The binder covers a patch of the Clan AA aspartic protease from Salinibacter ruber made up of an exposed strand edge, a bed of small hydrophobic side chains and several arginines. It is a 67-residue minibinder that lays a helix across this surface and pairs one of its own strands with the target's. All structures and binding effects described here are computed predictions, not measurements.

Target sequence: MTIRHVTASGHVQIQIVVEDSNEGTHDVQALLDTGFNGALALPAQRIAALGLKRRGQVTAVLASGEERNVPTYRATVRVGRTRHSAVVAEAGESLVGMRLLWGFDLGIQCIDGGKVDLDRLS

Starting binder: DEELEELLSVFRAIAQQFASSGGPKEVKVRILRPRNVDTEKIEKAFKEIAKEYGIDSITVEFLDEKQ

Predicted complex (target, then binder):
Amino acid sequence: MTIRHVTASGHVQIQIVVEDSNEGTHDVQALLDTGFNGALALPAQRIAALGLKRRGQVTAVLASGEERNVPTYRATVRVGRTRHSAVVAEAGESLVGMRLLWGFDLGIQCIDGGKVDLDRLS
Amino acid sequence: DEELEELLSVFRAIAQQFASSGGPKEVKVRILRPRNVDTEKIEKAFKEIAKEYGIDSITVEFLDEKQ
């Protein structure tokens, strides 16, 4: 069964495959977020469990003076049969963004339990 | 360069996340030195994105393996 659907709370849930640094493969559940321009965000505990290698860090100082740090990691991600080399941002939730959706026709039946289709564009 | 485009997409995503807070004023990027991309080209690309998001200052620091 396809692991893509609309939840009762109105989120789009999607399953992707993430390859760890040791050539293992893992099914990862994430929220599809078309407002997220990156590829993938994952919580720190998930990143550690997958053994993803550190890629870098973005540190920003906001106008308020607040300092924010976003560690980043590298992973290979599969959507369908397409593999992507992707940078993973550490965040409080697992998100799939537009970087990974690029090249797909996305169909969403916006209802509880609604169907979510990803079809490659030619 | 695929590696450069990947790095830029992450920076854009991070810059976008901060834009709703009035935007970042200063940003420091620390990344592992890419083996196949000219670092000047990377720095130029990051600076262009910084201008797009109204970031006043951006610093790119390249880390070497085993640091």

Each step makes one or more substitutions in the running best, which begins as the starting binder.

What happens with F to A at position 18 and E to S at position 26? The variant is predicted to bind more weakly and cannot be placed reliably. In the starting binder, F18 reaches from the helix to target A60, L62 and R68, while strand residue E26 pairs with target V61. Losing the ring may matter, but the substitutions are not separated.

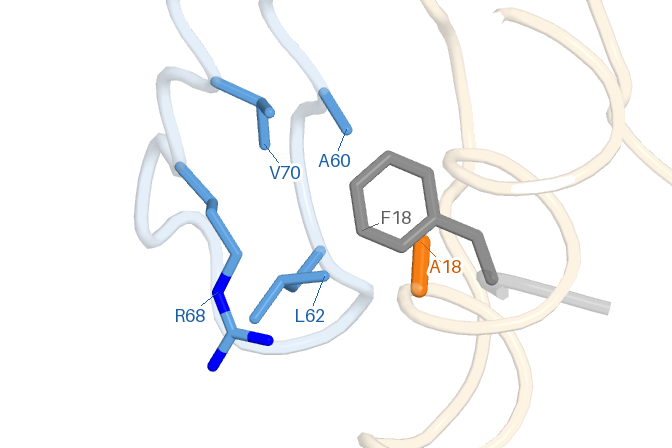
F to A at position 18 near target A60, L62, R68 and V70, with the old side chain gray, the new one orange and target residues blue. Throughout, dashed lines are the polar contacts of just the one model drawn; the description keeps to bonds found in a majority of the models.

How does I to R at position 14 fare? It brings a predicted loss. The binder's I14 rests on target V58 and V70, and with arginine there the binding position becomes uncertain. This hydrophobic spot under the helix probably suits a long, charged side chain poorly.

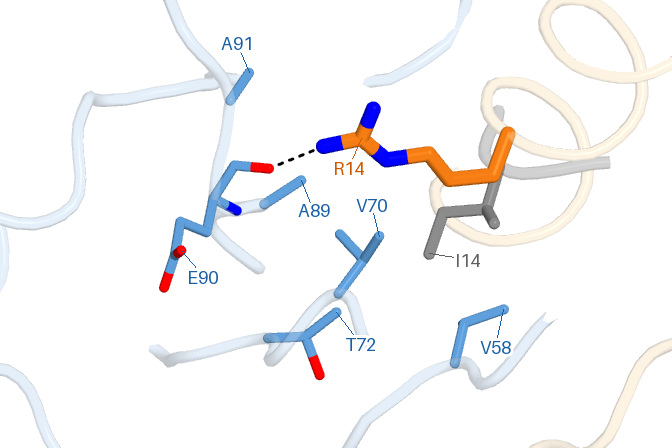
I to R at position 14, near target V58, V70 and T72.

What about Q to K at position 16 with V to I at position 27? Predicted binding is about level, so neither is kept. Helix position 16 trades a hydrogen bond to target N37 for one to the target's G35 backbone, while strand position 27 meets target A60 either way.

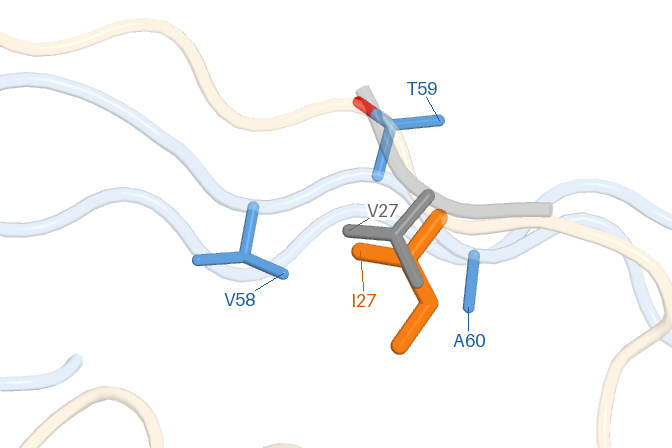
V to I at position 27, beside target V58, T59 and A60.

What comes of L to I at position 7 and V to R at position 10? The result is a predicted loss, with no dependable model of the complex. The original helix residues lie against target R55 and V87, respectively. Putting a charge against that valine is one plausible cause.

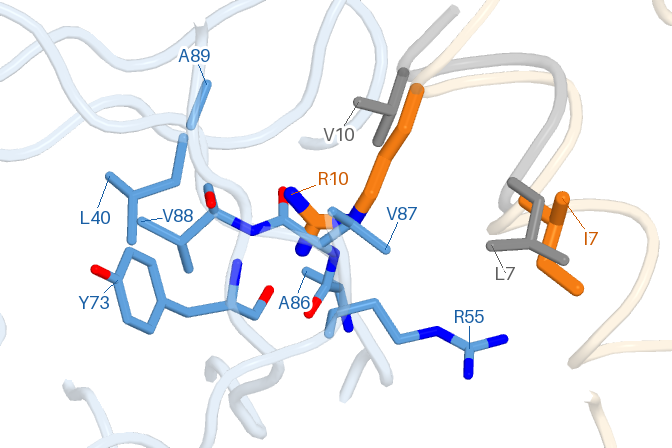
L to I at position 7 and V to R at position 10, overlaid on the earlier design's pose near target R55 and V87.

How do E to V at position 6 and R to H at position 30 work out? This design is predicted to bind more weakly, and its placement is unclear. Valine cannot reproduce the hydrogen bonds from helix residue E6 to the target backbone at A86 and V87. Position 30, whose backbone pairs with target Q57, may also contribute.

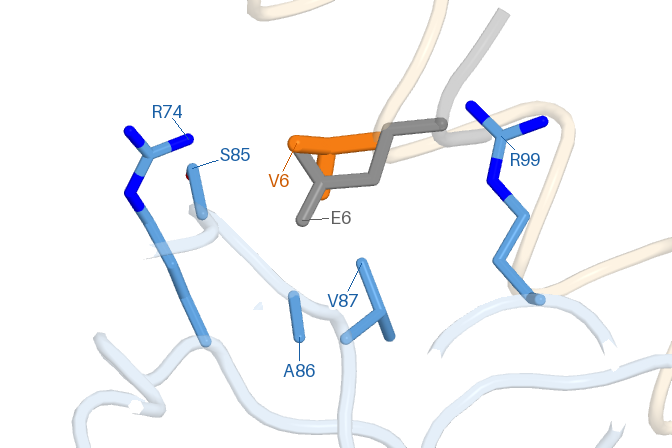
E to V at position 6, near target A86, V87 and R99.

What if the helix takes L to R at position 7 and V to N at position 10? A predicted loss follows, without a trustworthy bound arrangement. Both substitutions replace hydrophobic packing residues with polar ones, and the new arginine might also repel target R55.

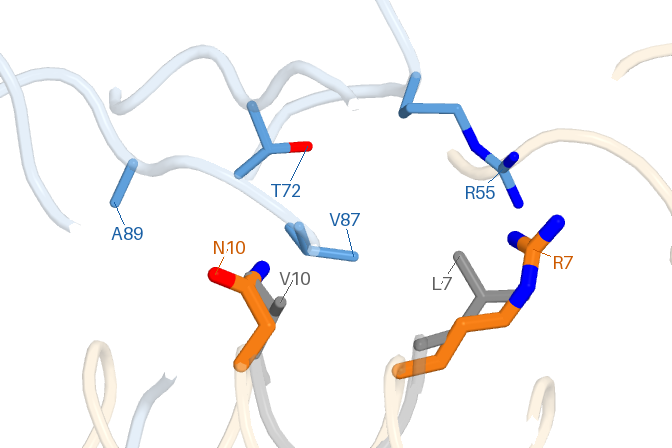
L to R at position 7 and V to N at position 10, near target R55 and V87.

What does R to Q at position 30 do? The design is predicted to bind more tightly and becomes the running best. This strand position keeps its backbone pairing with target Q57 and adds a hydrogen bond and packing there. The benefit need not come from those contacts, since shedding a positive charge near an arginine-rich surface could explain it.

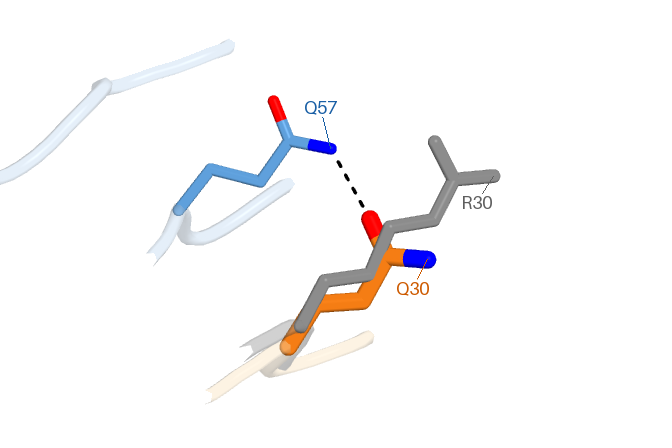
R to Q at position 30, beside target Q57.

Does S to L at position 9 make a difference? Yes, a predicted loss. Both side chains touch target R99, but binder A13 and Q16 lose their contacts with target N37. The bulkier leucine may nudge the helix away from that loop.

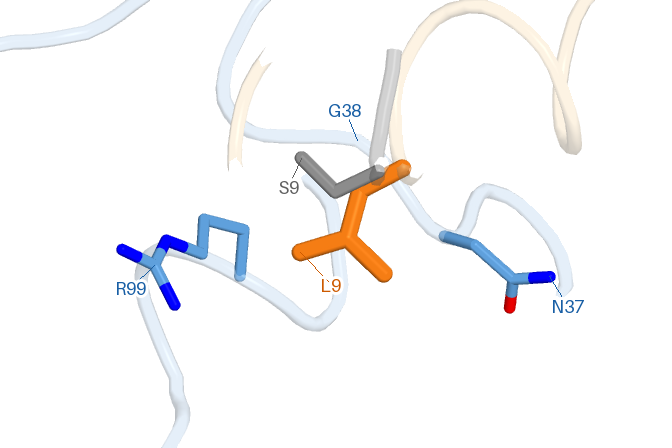
S to L at position 9, near target N37, G38 and R99.

What follows from F to V at position 18 and R to Y at position 33? The predicted loss is large, and no reliable complex emerges. In the running best, F18 spans target A60, L62, R68 and V70, whereas loop residue R33 only grazes target R55. The missing ring is the likelier cause, though it is not isolated.

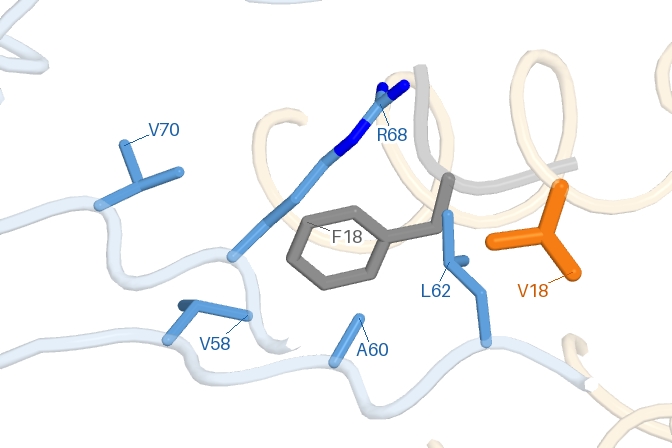
F to V at position 18, among target A60, L62, R68 and V70.

How about E to Q at position 6 with A to V at position 13? Together they give a predicted loss. Binder Q6 still hydrogen-bonds to the target backbone but lacks E6's salt bridge to target R99. Binder V13 stays against target F36 and N37, while binder V10 and Q16 lose contacts. Either the missing charge or the added bulk could be responsible.

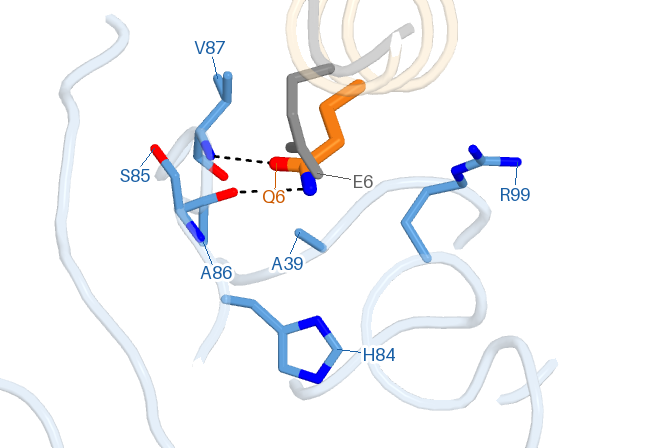
E to Q at position 6, near target S85, V87 and R99.

What is the effect of R to F at position 12? The variant is predicted to bind more weakly. This helix position still touches target N37, but salt bridges from binder E3 and E6 to target R55 and R99 disappear, suggesting that the helix shifts.

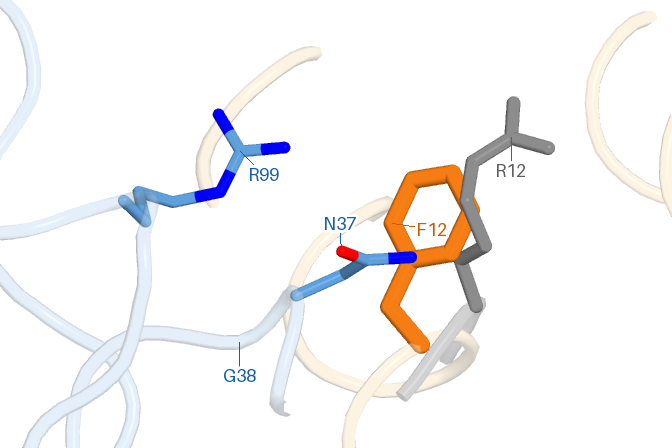
R to F at position 12, near target N37, G38 and R99.

Where does I to E at position 31 lead? To a large predicted gain, and a new running best. The isoleucine on the binder's strand hardly reaches target R55 and G56. Glutamate forms a salt bridge with that arginine, lies against the glycine and hydrogen-bonds to target T72. Its carboxylate appears well matched to this polar, positive corner.

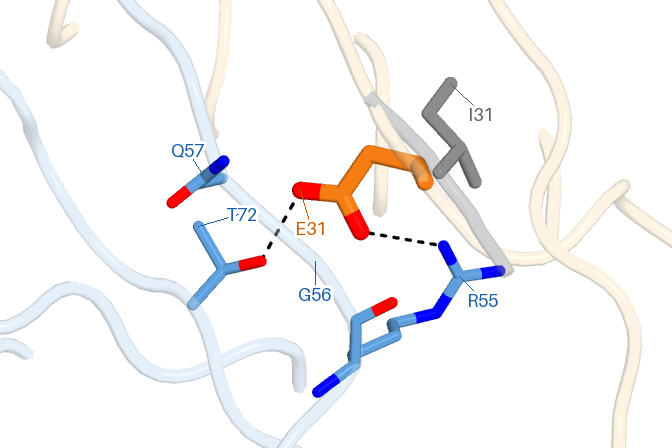
I to E at position 31, near target R55, G56 and T72.

What do E to R at position 6 and E to Q at position 65 bring? The design is predicted to bind far more weakly. Salt bridges from binder E6 to target R99 and from loop residue E65 to target R74 vanish, and the new arginine sits close to the like-charged R74. Binder E31 also loses its bridge to target R55. Poorer charge matching is the likely explanation.

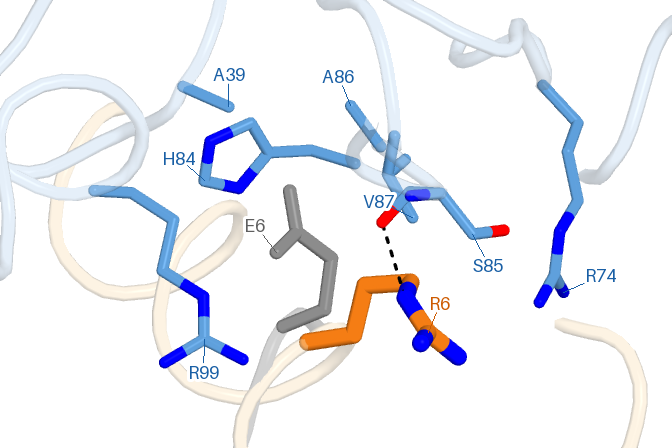
E to R at position 6, near target R74, S85, V87 and R99.

How does the binder respond to S to L at position 21 and G to H at position 23? With a predicted gain, so both join the running best. On the helix, L21 leans on target R68, which serine only brushes. In the loop, H23 keeps the backbone hydrogen bond to target A63 and adds packing. Either may help, as may a new salt bridge from binder E2 to target R99.

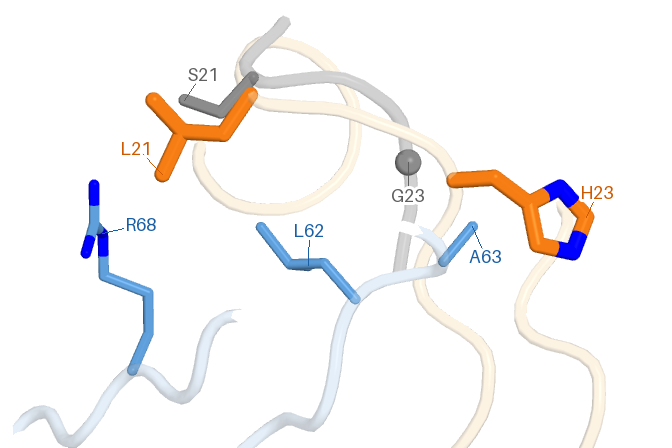
S to L at position 21 and G to H at position 23, near target L62, A63 and R68.

What happens with Q to S at position 30? Predicted binding hardly changes, and Q30 stays. Serine retains only the backbone pairing with target Q57, which suggests that the earlier gain owes more to removing arginine than to glutamine's extra contacts.

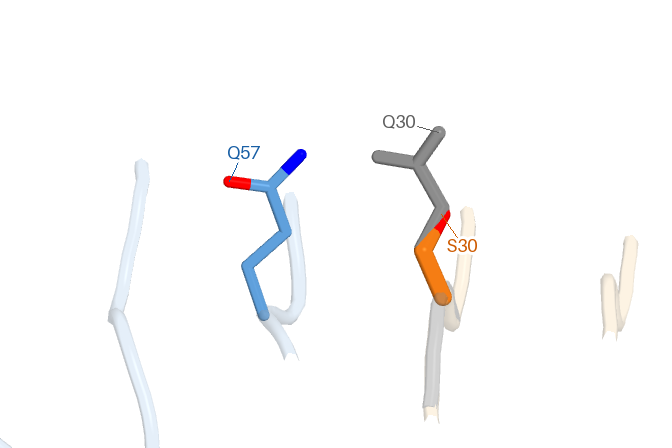
Q to S at position 30, beside target Q57.

How does E to D at position 5 compare? It is a predicted tie and is not carried forward. Either acid at this helix position only skims target R99, so its length probably matters little.

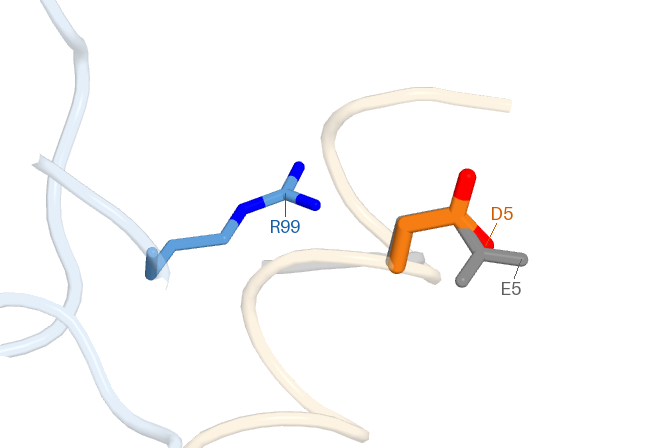
E to D at position 5, near target R99.

What comes of P to V at position 24? Predicted binding holds steady, and the running best keeps its proline. The loop valine and binder L21 both pick up packing against target L62, but these contacts yield no clear benefit.

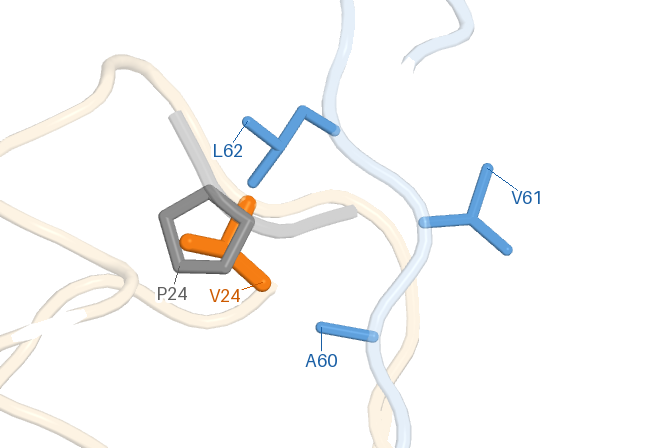
P to V at position 24, near target A60, V61 and L62.

What about F to L at position 18 with L to Y at position 21? The pair is predicted to bind more weakly. Binder L18 keeps target A60 and R68 but no longer reaches V58, T59 or V70, while binder Y21 still meets R68. Reduced coverage at position 18 seems the likelier cause, though tyrosine may contribute.

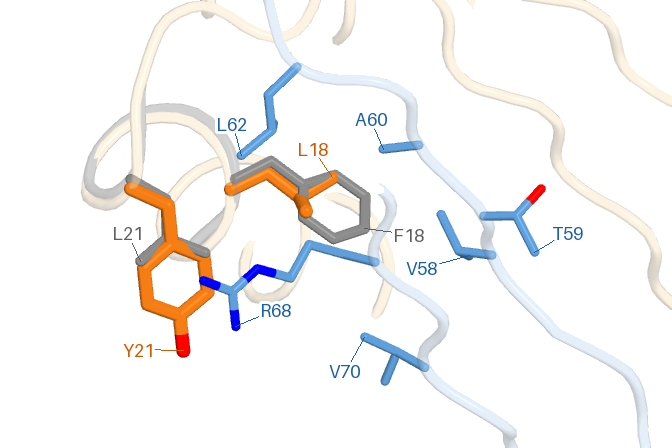
F to L at position 18 and L to Y at position 21, near target V58, A60, R68 and V70.

The best design overall carries L21, H23, Q30 and E31. It is predicted to bind far more tightly than the start, with a confidently modelled interface.

Final binder: DEELEELLSVFRAIAQQFASLGHPKEVKVQELRPRNVDTEKIEKAFKEIAKEYGIDSITVEFLDEKQ

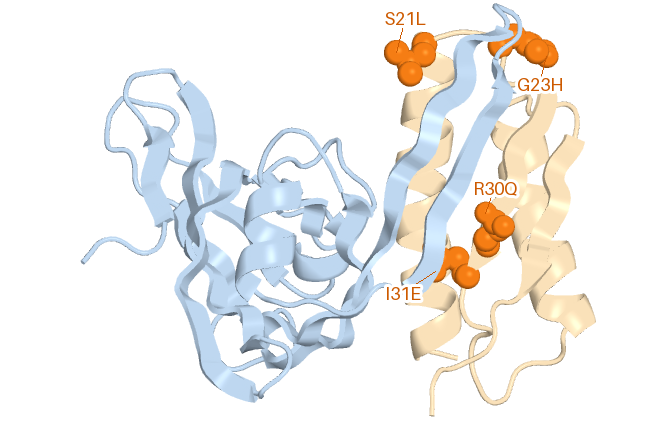
The whole final complex, with the target pale blue, the binder pale orange and the side chains that differ from the start as orange spheres.

Against this target, the predictions favor acidic side chains facing the arginines. The clearest case is binder E31, which meets target R55 and T72. Glutamate also appears preferred at position 6, near target R99. Under the helix, they favor hydrophobic residues at binder positions 7, 10 and 14 and phenylalanine at 18, although only position 14 is tested alone.

Binder positions 25 to 32 supply backbone pairing along the target's strand edge, with glutamine or serine serving about equally at 30. Leucine at 21 and histidine at 23 are favored as a pair. The predictions argue against arginine at 14 or 30, leucine at 9 and phenylalanine at 12, and, less directly, against positive charge at 6, 7 or 10 and a smaller side chain at 18.